User: The target is molybdenum cofactor guanylyltransferase from Vibrio.

Target sequence: MISWVILAGGQASRMGGKDKGLLIYKTRPLIEHSLKPFTQQQFPVFINANRNFGFYSDYAPVIRDLIPGFYGPLAGIHAGLSQLETEWVGFIPCDSPYISEDFVSRMSAEIHKPADILVAYDGNIVQPVFSLWNRRILPQLESFLQNGDRKMKLFLLQCDTRYIDFSDSPSLFINLNTPDELSNNEADQL

Starting minibinder: NRLTRIFRRNTRMLVLENISLIKRIKEAAEKGDLKTEEKARDMLIENIEINPELKEVFIKKLKQ

Predicted structure:
Amino acid sequence: MISWVILAGGQASRMGGKDKGLLIYKTRPLIEHSLKPFTQQQFPVFINANRNFGFYSDYAPVIRDLIPGFYGPLAGIHAGLSQLETEWVGFIPCDSPYISEDFVSRMSAEIHKPADILVAYDGNIVQPVFSLWNRRILPQLESFLQNGDRKMKLFLLQCDTRYIDFSDSPSLFINLNTPDELSNNEADQL
Amino acid sequence: NRLTRIFRRNTRMLVLENISLIKRIKEAAEKGDLKTEEKARDMLIENIEINPELKEVFIKKLKQ
């Protein structure tokens, strides 16, 4: 059993920058694009956000970070693992609008293999925020955070992490970070 | 054993990523794309910092 969380509390958002989930891409908020893969899936879907709660709650149930003053994607992952009741919790960022139902299916199919964490690999770059985490890892994550460590790749290096190969589909992991990227990628769509 | 297998798997993925980053650094430098070059260098440095035994391997590759 798996729940999925869209991480809308990215470092810029948590540090007072723009809330990327609200940015308009192809006439719709970016968060709406990130939800598309789940409309035909039967997984519970949640949004991790720490502001704009009224806006996000219209799309899906919202979970907030539990660790005050912490800035980084591990805070949202910790929040999902702490508050959701399924054995596995999946994560995707809110700024990757090209993620597909196939990504969700392929990642979800791997939970029967022995691993603590499943992470996407796009054929060039490990994609740590595109991942599926077993809740049993939570005590290890809490120890890591209590020691003052914040680097996700360092945590993954210490865990029983398996890498799921998406080298056949690297475009799934394109993110939209700037106004130029939003405009250019609109031109690339039909 | 299990810990050795985990370490080897995680280290292999860092190696594969760093090889891709070195290629990206060289290509970006040839094009004068300073933003892409800087981002790729920062990622490479982070990967070396979290696994220092990779340092000599990737210094050698940068000289080629």

Every structure and outcome here is a computed prediction about the interface, with no laboratory measurement behind it.

What do the binder substitutions R9L and E17L do?

Expert: Both sit in helix 1. R9 forms a salt bridge with target D160, hydrogen-bonds to the T161 backbone and rests against Y163, though it lies near the like-charged R162. E17 touches target I125, hydrogen-bonds to the V126 backbone and pairs with K153. The mutant is predicted to be strongly deleterious, so the starting design remains the current lead. It has no reliable placement on the target, plausibly because leucine can replace none of those polar bonds.

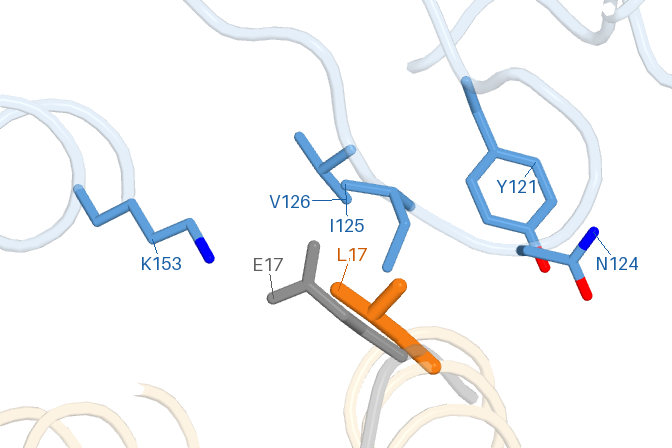
E17L is overlaid on the earlier pose near target Y121, N124, I125, V126 and K153, with the old side chain gray, the new one orange and target residues blue. The close-ups each come from a single predicted structure, whose polar contacts are dashed; the text goes by what most predictions agree on, which may be fewer bonds.

User: What about N51P?

Expert: N51, in helix 2, has no steady contact with the target. Proline is expected to help, and this mutant becomes the current lead. P51 makes no contact either, but binder E53 now reaches target L154, and binder L54 meets target L157 and Q158, while binder N10, M13 and I50 give up some contact. Proline may reshape the backbone and reposition the residues that follow.

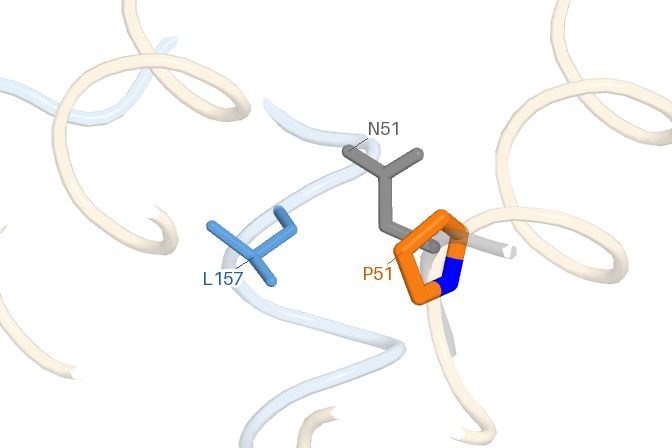
N51P is shown with target L157.

User: How do L21F, K35R, I50M and E53D fare together?

Expert: In helix 1, L21 lies against target I125. In helix 2, K35 grazes target T178, I50 contacts target K153 and L157, and E53 pairs with target K151 while touching L154. The combination is expected to hurt and is dropped. The binder shifts: F21, R35 and D53 lack steady contacts, and M50 only brushes target L154 and L157. New salt bridges from binder R2 and R5 accompany lost backbone hydrogen bonds from R9 and S20. Aspartate may be too short to reach target K151, though its effect is not isolated.

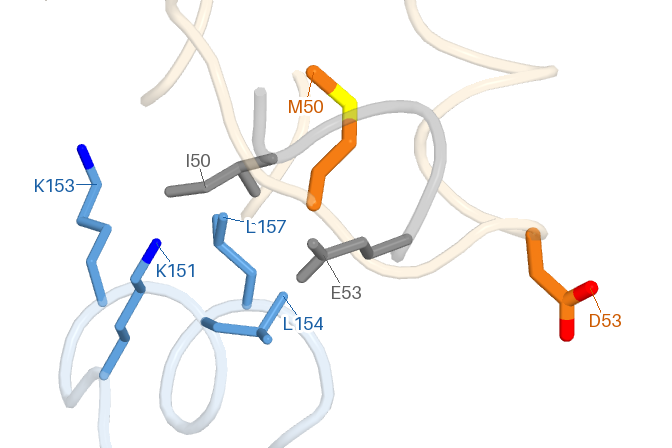
I50M and E53D are shown with target K151, K153, L154 and L157.

User: And L14W with N47L?

Expert: Binder L14 in helix 1 leans on target L157, and binder N47 in helix 2 hydrogen-bonds to target K153. This pair is expected to hurt badly, leaving the current lead unchanged. No dependable pose emerges. Tryptophan could crowd the interface, and leucine cannot accept the lysine's hydrogen bond.

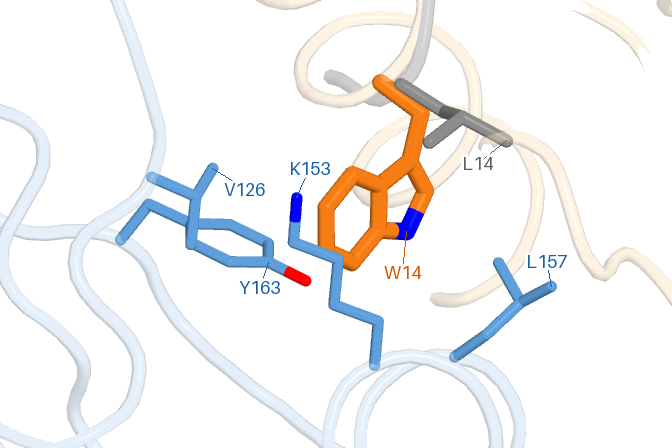
L14W is shown with target V126, K153, L157 and Y163.

User: What does F7Y do on its own?

Expert: F7, in helix 1, does not consistently touch the target. Tyrosine is predicted to be deleterious and is not kept. It makes no steady contact either, so the contacts leave this result unexplained.

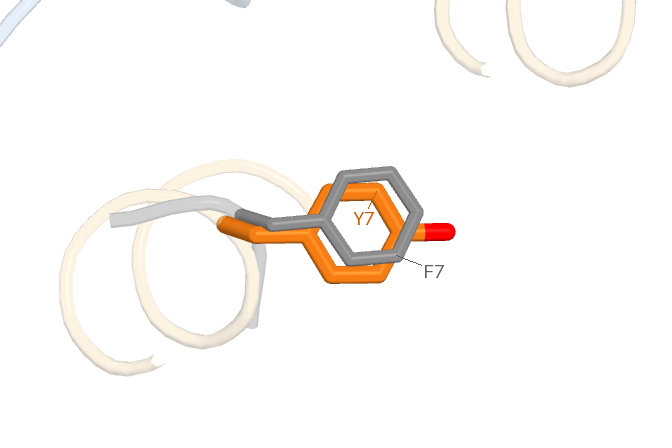
F7Y is shown with no target residue close enough to draw.

User: What happens with R8N, R24K, V57I and F58Y?

Expert: In helix 1, R8 has no steady partner and R24 rests on target I125. V57 and F58, in helix 2, both touch target Q158. The set is predicted to be neutral, so the current lead stands. N8 remains free, K24 only skims I125, and I57 and Y58 keep contact with Q158. Y58 also hydrogen-bonds to the backbone of target L157, a gain that may be minor or offset elsewhere.

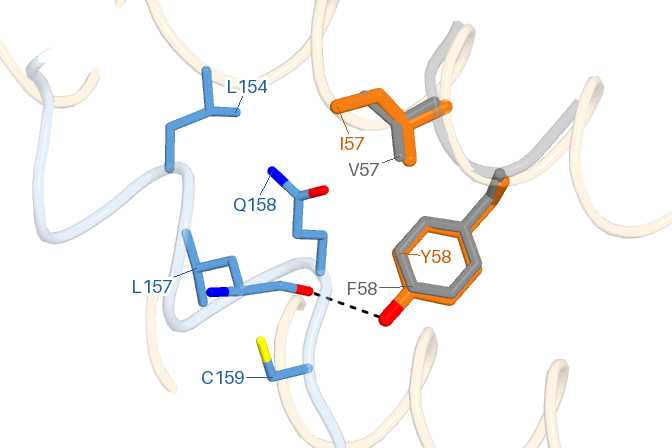
F58Y and V57I are shown with target L154, L157, Q158 and C159.

User: How about R9S with M13V?

Expert: Binder R9 engages target D160, T161 and Y163, and M13, a helical turn away, lies against target Y121 and Y163. The prediction is strongly deleterious, and neither substitution is kept. The binder cannot be placed with confidence. Serine lacks arginine's charge and reach, and valine may be too small to span the tyrosines.

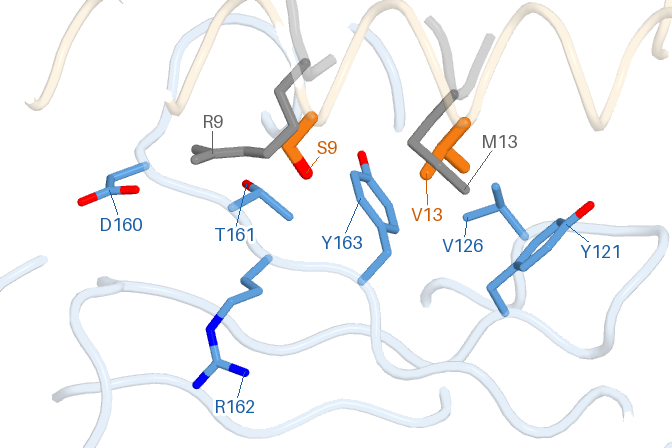
M13V and R9S are shown with target Y121, V126, D160, T161, R162 and Y163.

User: What of L14I and E49D?

Expert: L14 contacts target L157, while E49 in helix 2 lightly touches target K151. These substitutions are expected to hurt greatly and are discarded. The pose becomes uncertain, leaving no contacts to explain why. Both preserve chemical character, so shape, reach or the lower helix preference of the new residues may matter.

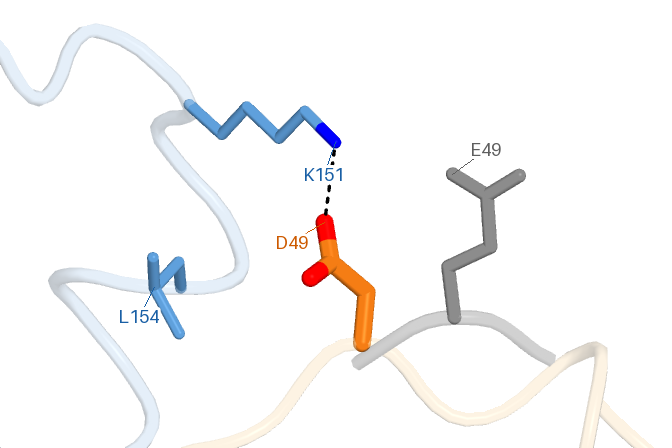
E49D is shown with target K151 and L154.

User: What follows from T4D, M13I, V15K and P51G?

Expert: Of these, only M13 steadily contacts the target, at Y121 and Y163. The mutant is predicted to be beneficial, and all four substitutions enter the current lead. I13 retains both tyrosines and adds target V126, while D4, K15 and G51 have no steady partners. Binder R2 gains a salt bridge to target D116, though binder R24 leaves target I125 and binder I50 leaves target L157. Branched isoleucine may suit this hydrophobic patch, but no single substitution can take the credit.

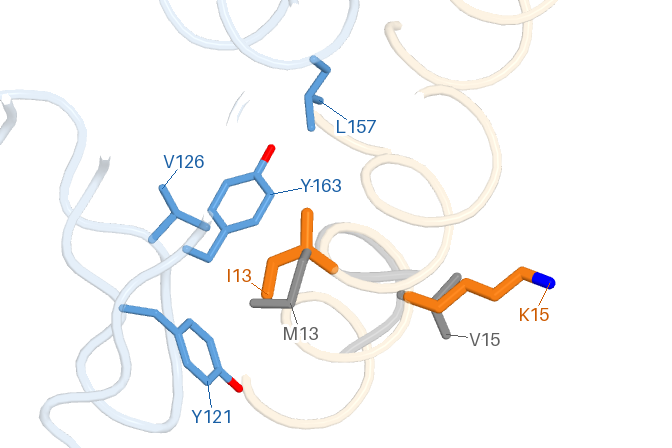
M13I and V15K are shown with target Y121, V126, L157 and Y163.

User: And I6R with N10I?

Expert: Both are in helix 1. I6 rests against target D160. N10 hydrogen-bonds to target Y163 and the backbones of L157 and C159, also nestling against L157 and Y163. The pair is predicted to be highly deleterious, so the current lead holds. There is no trustworthy pose. Isoleucine may be too bulky so near the target backbone, or arginine may fit poorly at position 6 despite the nearby negative charge.

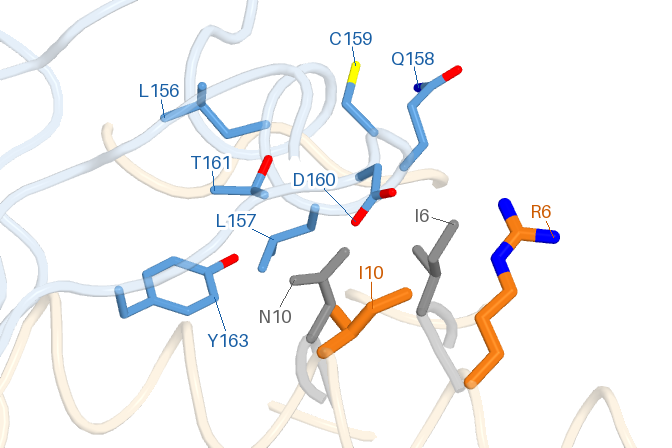
N10I and I6R are overlaid on the earlier pose beside target L156 through T161 and Y163.

User: What does R2M do?

Expert: R2, at the start of helix 1, forms salt bridges with target D116 and D160 and lies against the latter. This substitution alone is expected to hurt severely, and arginine stays. M2 has no lasting contact, binder I13 loses target V126, and binder L21 loses target I125. The positive charge probably anchors this end of the helix, which neutral methionine cannot do.

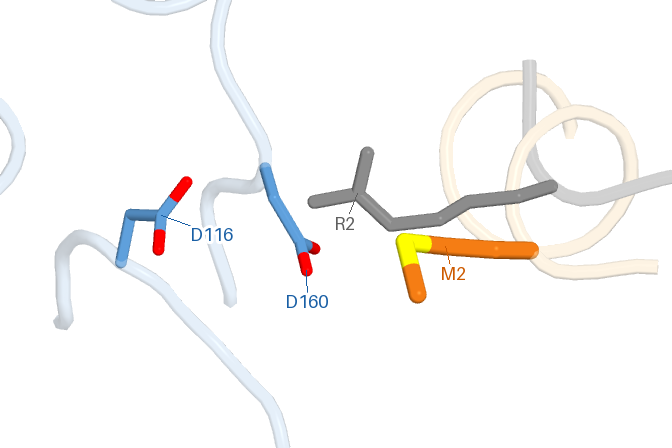
R2M is shown with target D116 and D160.

User: How do L16P and S20T fare?

Expert: In helix 1, L16 brushes target Y121 and N124, while S20 sits against N124 and hydrogen-bonds to its backbone and side chain. A strongly deleterious effect is predicted, and the mutant is set aside. Its placement is unresolved. Proline probably disrupts the middle of the helix, and threonine's extra methyl group could also disturb the fit at N124.

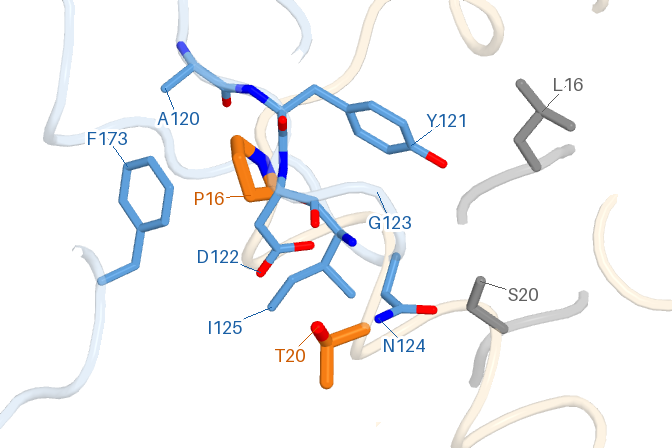
S20T and L16P are overlaid on the earlier pose near target residues including Y121, G123, N124 and I125.

User: What about N10G with P52A?

Expert: Binder N10 holds its hydrogen bonds to target L157, C159 and Y163, while P52 in helix 2 has no steady partner. The pair is expected to help, and both join the current lead. G10 merely grazes L157, and A52 stays out of contact. Binder R5 gains a salt bridge to target D160, and binder I6 adds target Q158 and C159. Binder R9, S20 and L21 respectively lose target Y163, the N124 backbone bond and I125. Removing the side chain may let this part of helix 1 settle closer, which would also fit crowding by N10I, but P52A could contribute too.

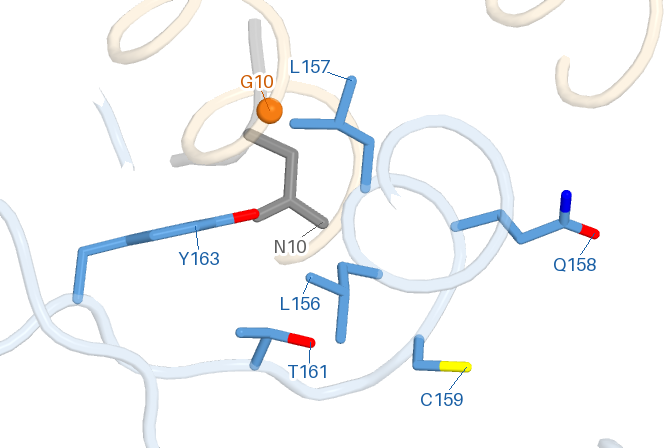
N10G is shown with target L156 through C159, T161 and Y163.

User: What happens with I6V, I13L, E17N and E53Y?

Expert: I6 lies along target Q158, C159 and D160, and I13 against target Y121, V126 and Y163. E17 engages target I125, V126 and K153, and E53 meets target K151 and L154. Together the substitutions are expected to hurt a great deal, and none carries forward. No convincing pose remains. Losing the glutamates' salt bridges while reshaping the hydrophobic contacts is a likely cause.

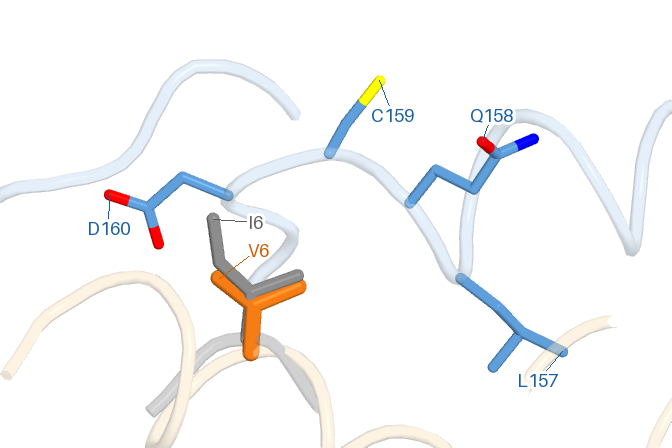
I6V is shown with target L157, Q158, C159 and D160.

User: And R5H alone?

Expert: R5, in helix 1, pairs with target D160. Histidine is predicted to be neutral, and the current lead keeps arginine. H5 has no steady contact, while binder R9 regains target Y163. The lost bridge seems dispensable, perhaps because binder R2 and R9 already pair with D160.

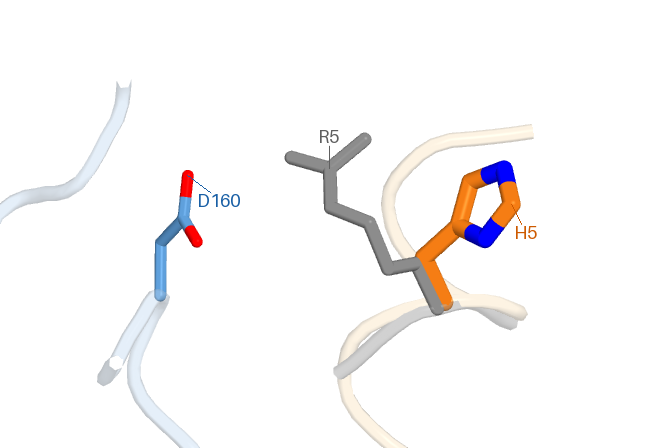
R5H is shown with target D160.

User: What do I6E, I13M, L16I and K39E do?

Expert: I6 touches target Q158 through D160, I13 contacts target Y121, V126 and Y163, and L16 skims target Y121 and N124. K39, in helix 2, sits near the like-charged target R14. This mutant is predicted to be deleterious and is not adopted. M13 keeps the same partners, I16 settles against Y121, and E39 has no steady contact. E6 touches C159 and D160, putting negative charges side by side, and binder R5 loses its bridge to D160. That repulsion is a plausible cause, though not an isolated one.

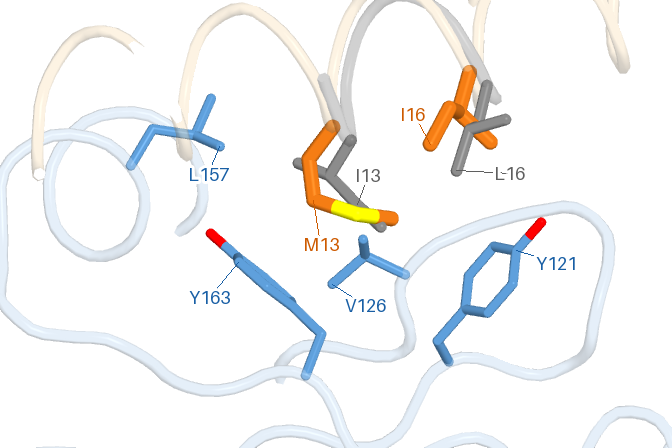
I13M and L16I are shown with target Y121, V126, L157 and Y163.

User: How about L16E with E17K?

Expert: L16 lightly touches target Y121 and N124. E17 lies against target I125 and V126, bonding to the V126 backbone and K153. The pair is expected to hurt sharply, so the current lead stays. Neither new residue holds a contact. Binder I13 trades target Y121 and V126 for L157, and binder S20 loses its hydrogen bond to target N124. Lysine cannot accept a backbone hydrogen bond and probably repels K153.

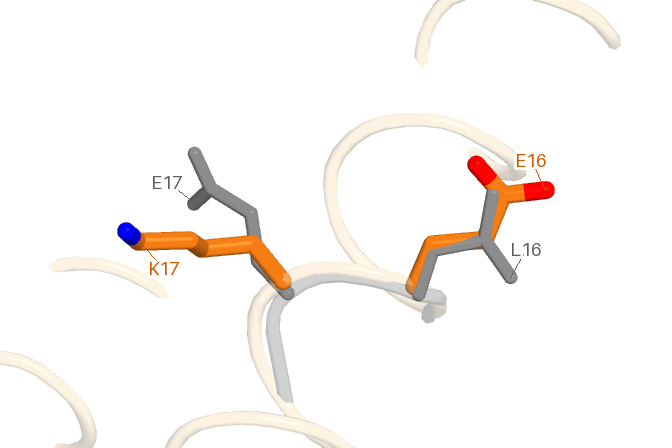
E17K and L16E are shown with the old binder overlaid on the new pose and no target residue close enough to draw.

User: Which design is best overall, and what does this target want?

Expert: The best carries T4D, N10G, M13I, V15K, N51G and P52A. It is predicted to be far better than the start, with a confidently modelled interface.

Final sequence: NRLDRIFRRGTRILKLENISLIKRIKEAAEKGDLKTEEKARDMLIENIEIGAELKEVFIKKLKQ

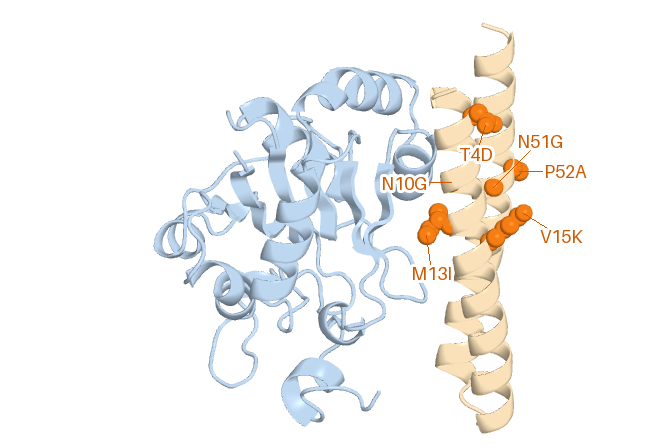
The final complex is shown with the target pale blue, the binder pale orange and side chains that differ from the start as orange spheres.

The predictions favor an interface carried mainly by helix 1. Binder R2 and R9 supply positive charge to target D160, with R2 also reaching D116. R2 has the clearest individual support, whereas R5 appears replaceable. Hydrophobic binder residues follow the helix face: I6 along target Q158 through D160, I13 against target Y121, V126 and Y163, and L14 against target L157. Glycine fits at position 10, at least alongside A52. Further on, acidic E17 meets target K153 and the V126 backbone, and small, polar S20 meets target N124.

In helix 2, the favored design offers N47 as a hydrogen-bond partner for target K153 and E53 as a countercharge for target K151. Hydrophobic M43, I50, L54 and V57 cover target I125, K153, L154, L157 and Q158. Binder position 51 matters without touching the target, probably through backbone shape.

The predictions disfavor R2M and F7Y individually. Less certainly, since these changes come in combinations, they argue against losing the charge at binder positions 9, 17 or 53, charged residues at 6, bulky branching at 10, replacing L14, and proline in the middle of helix 1.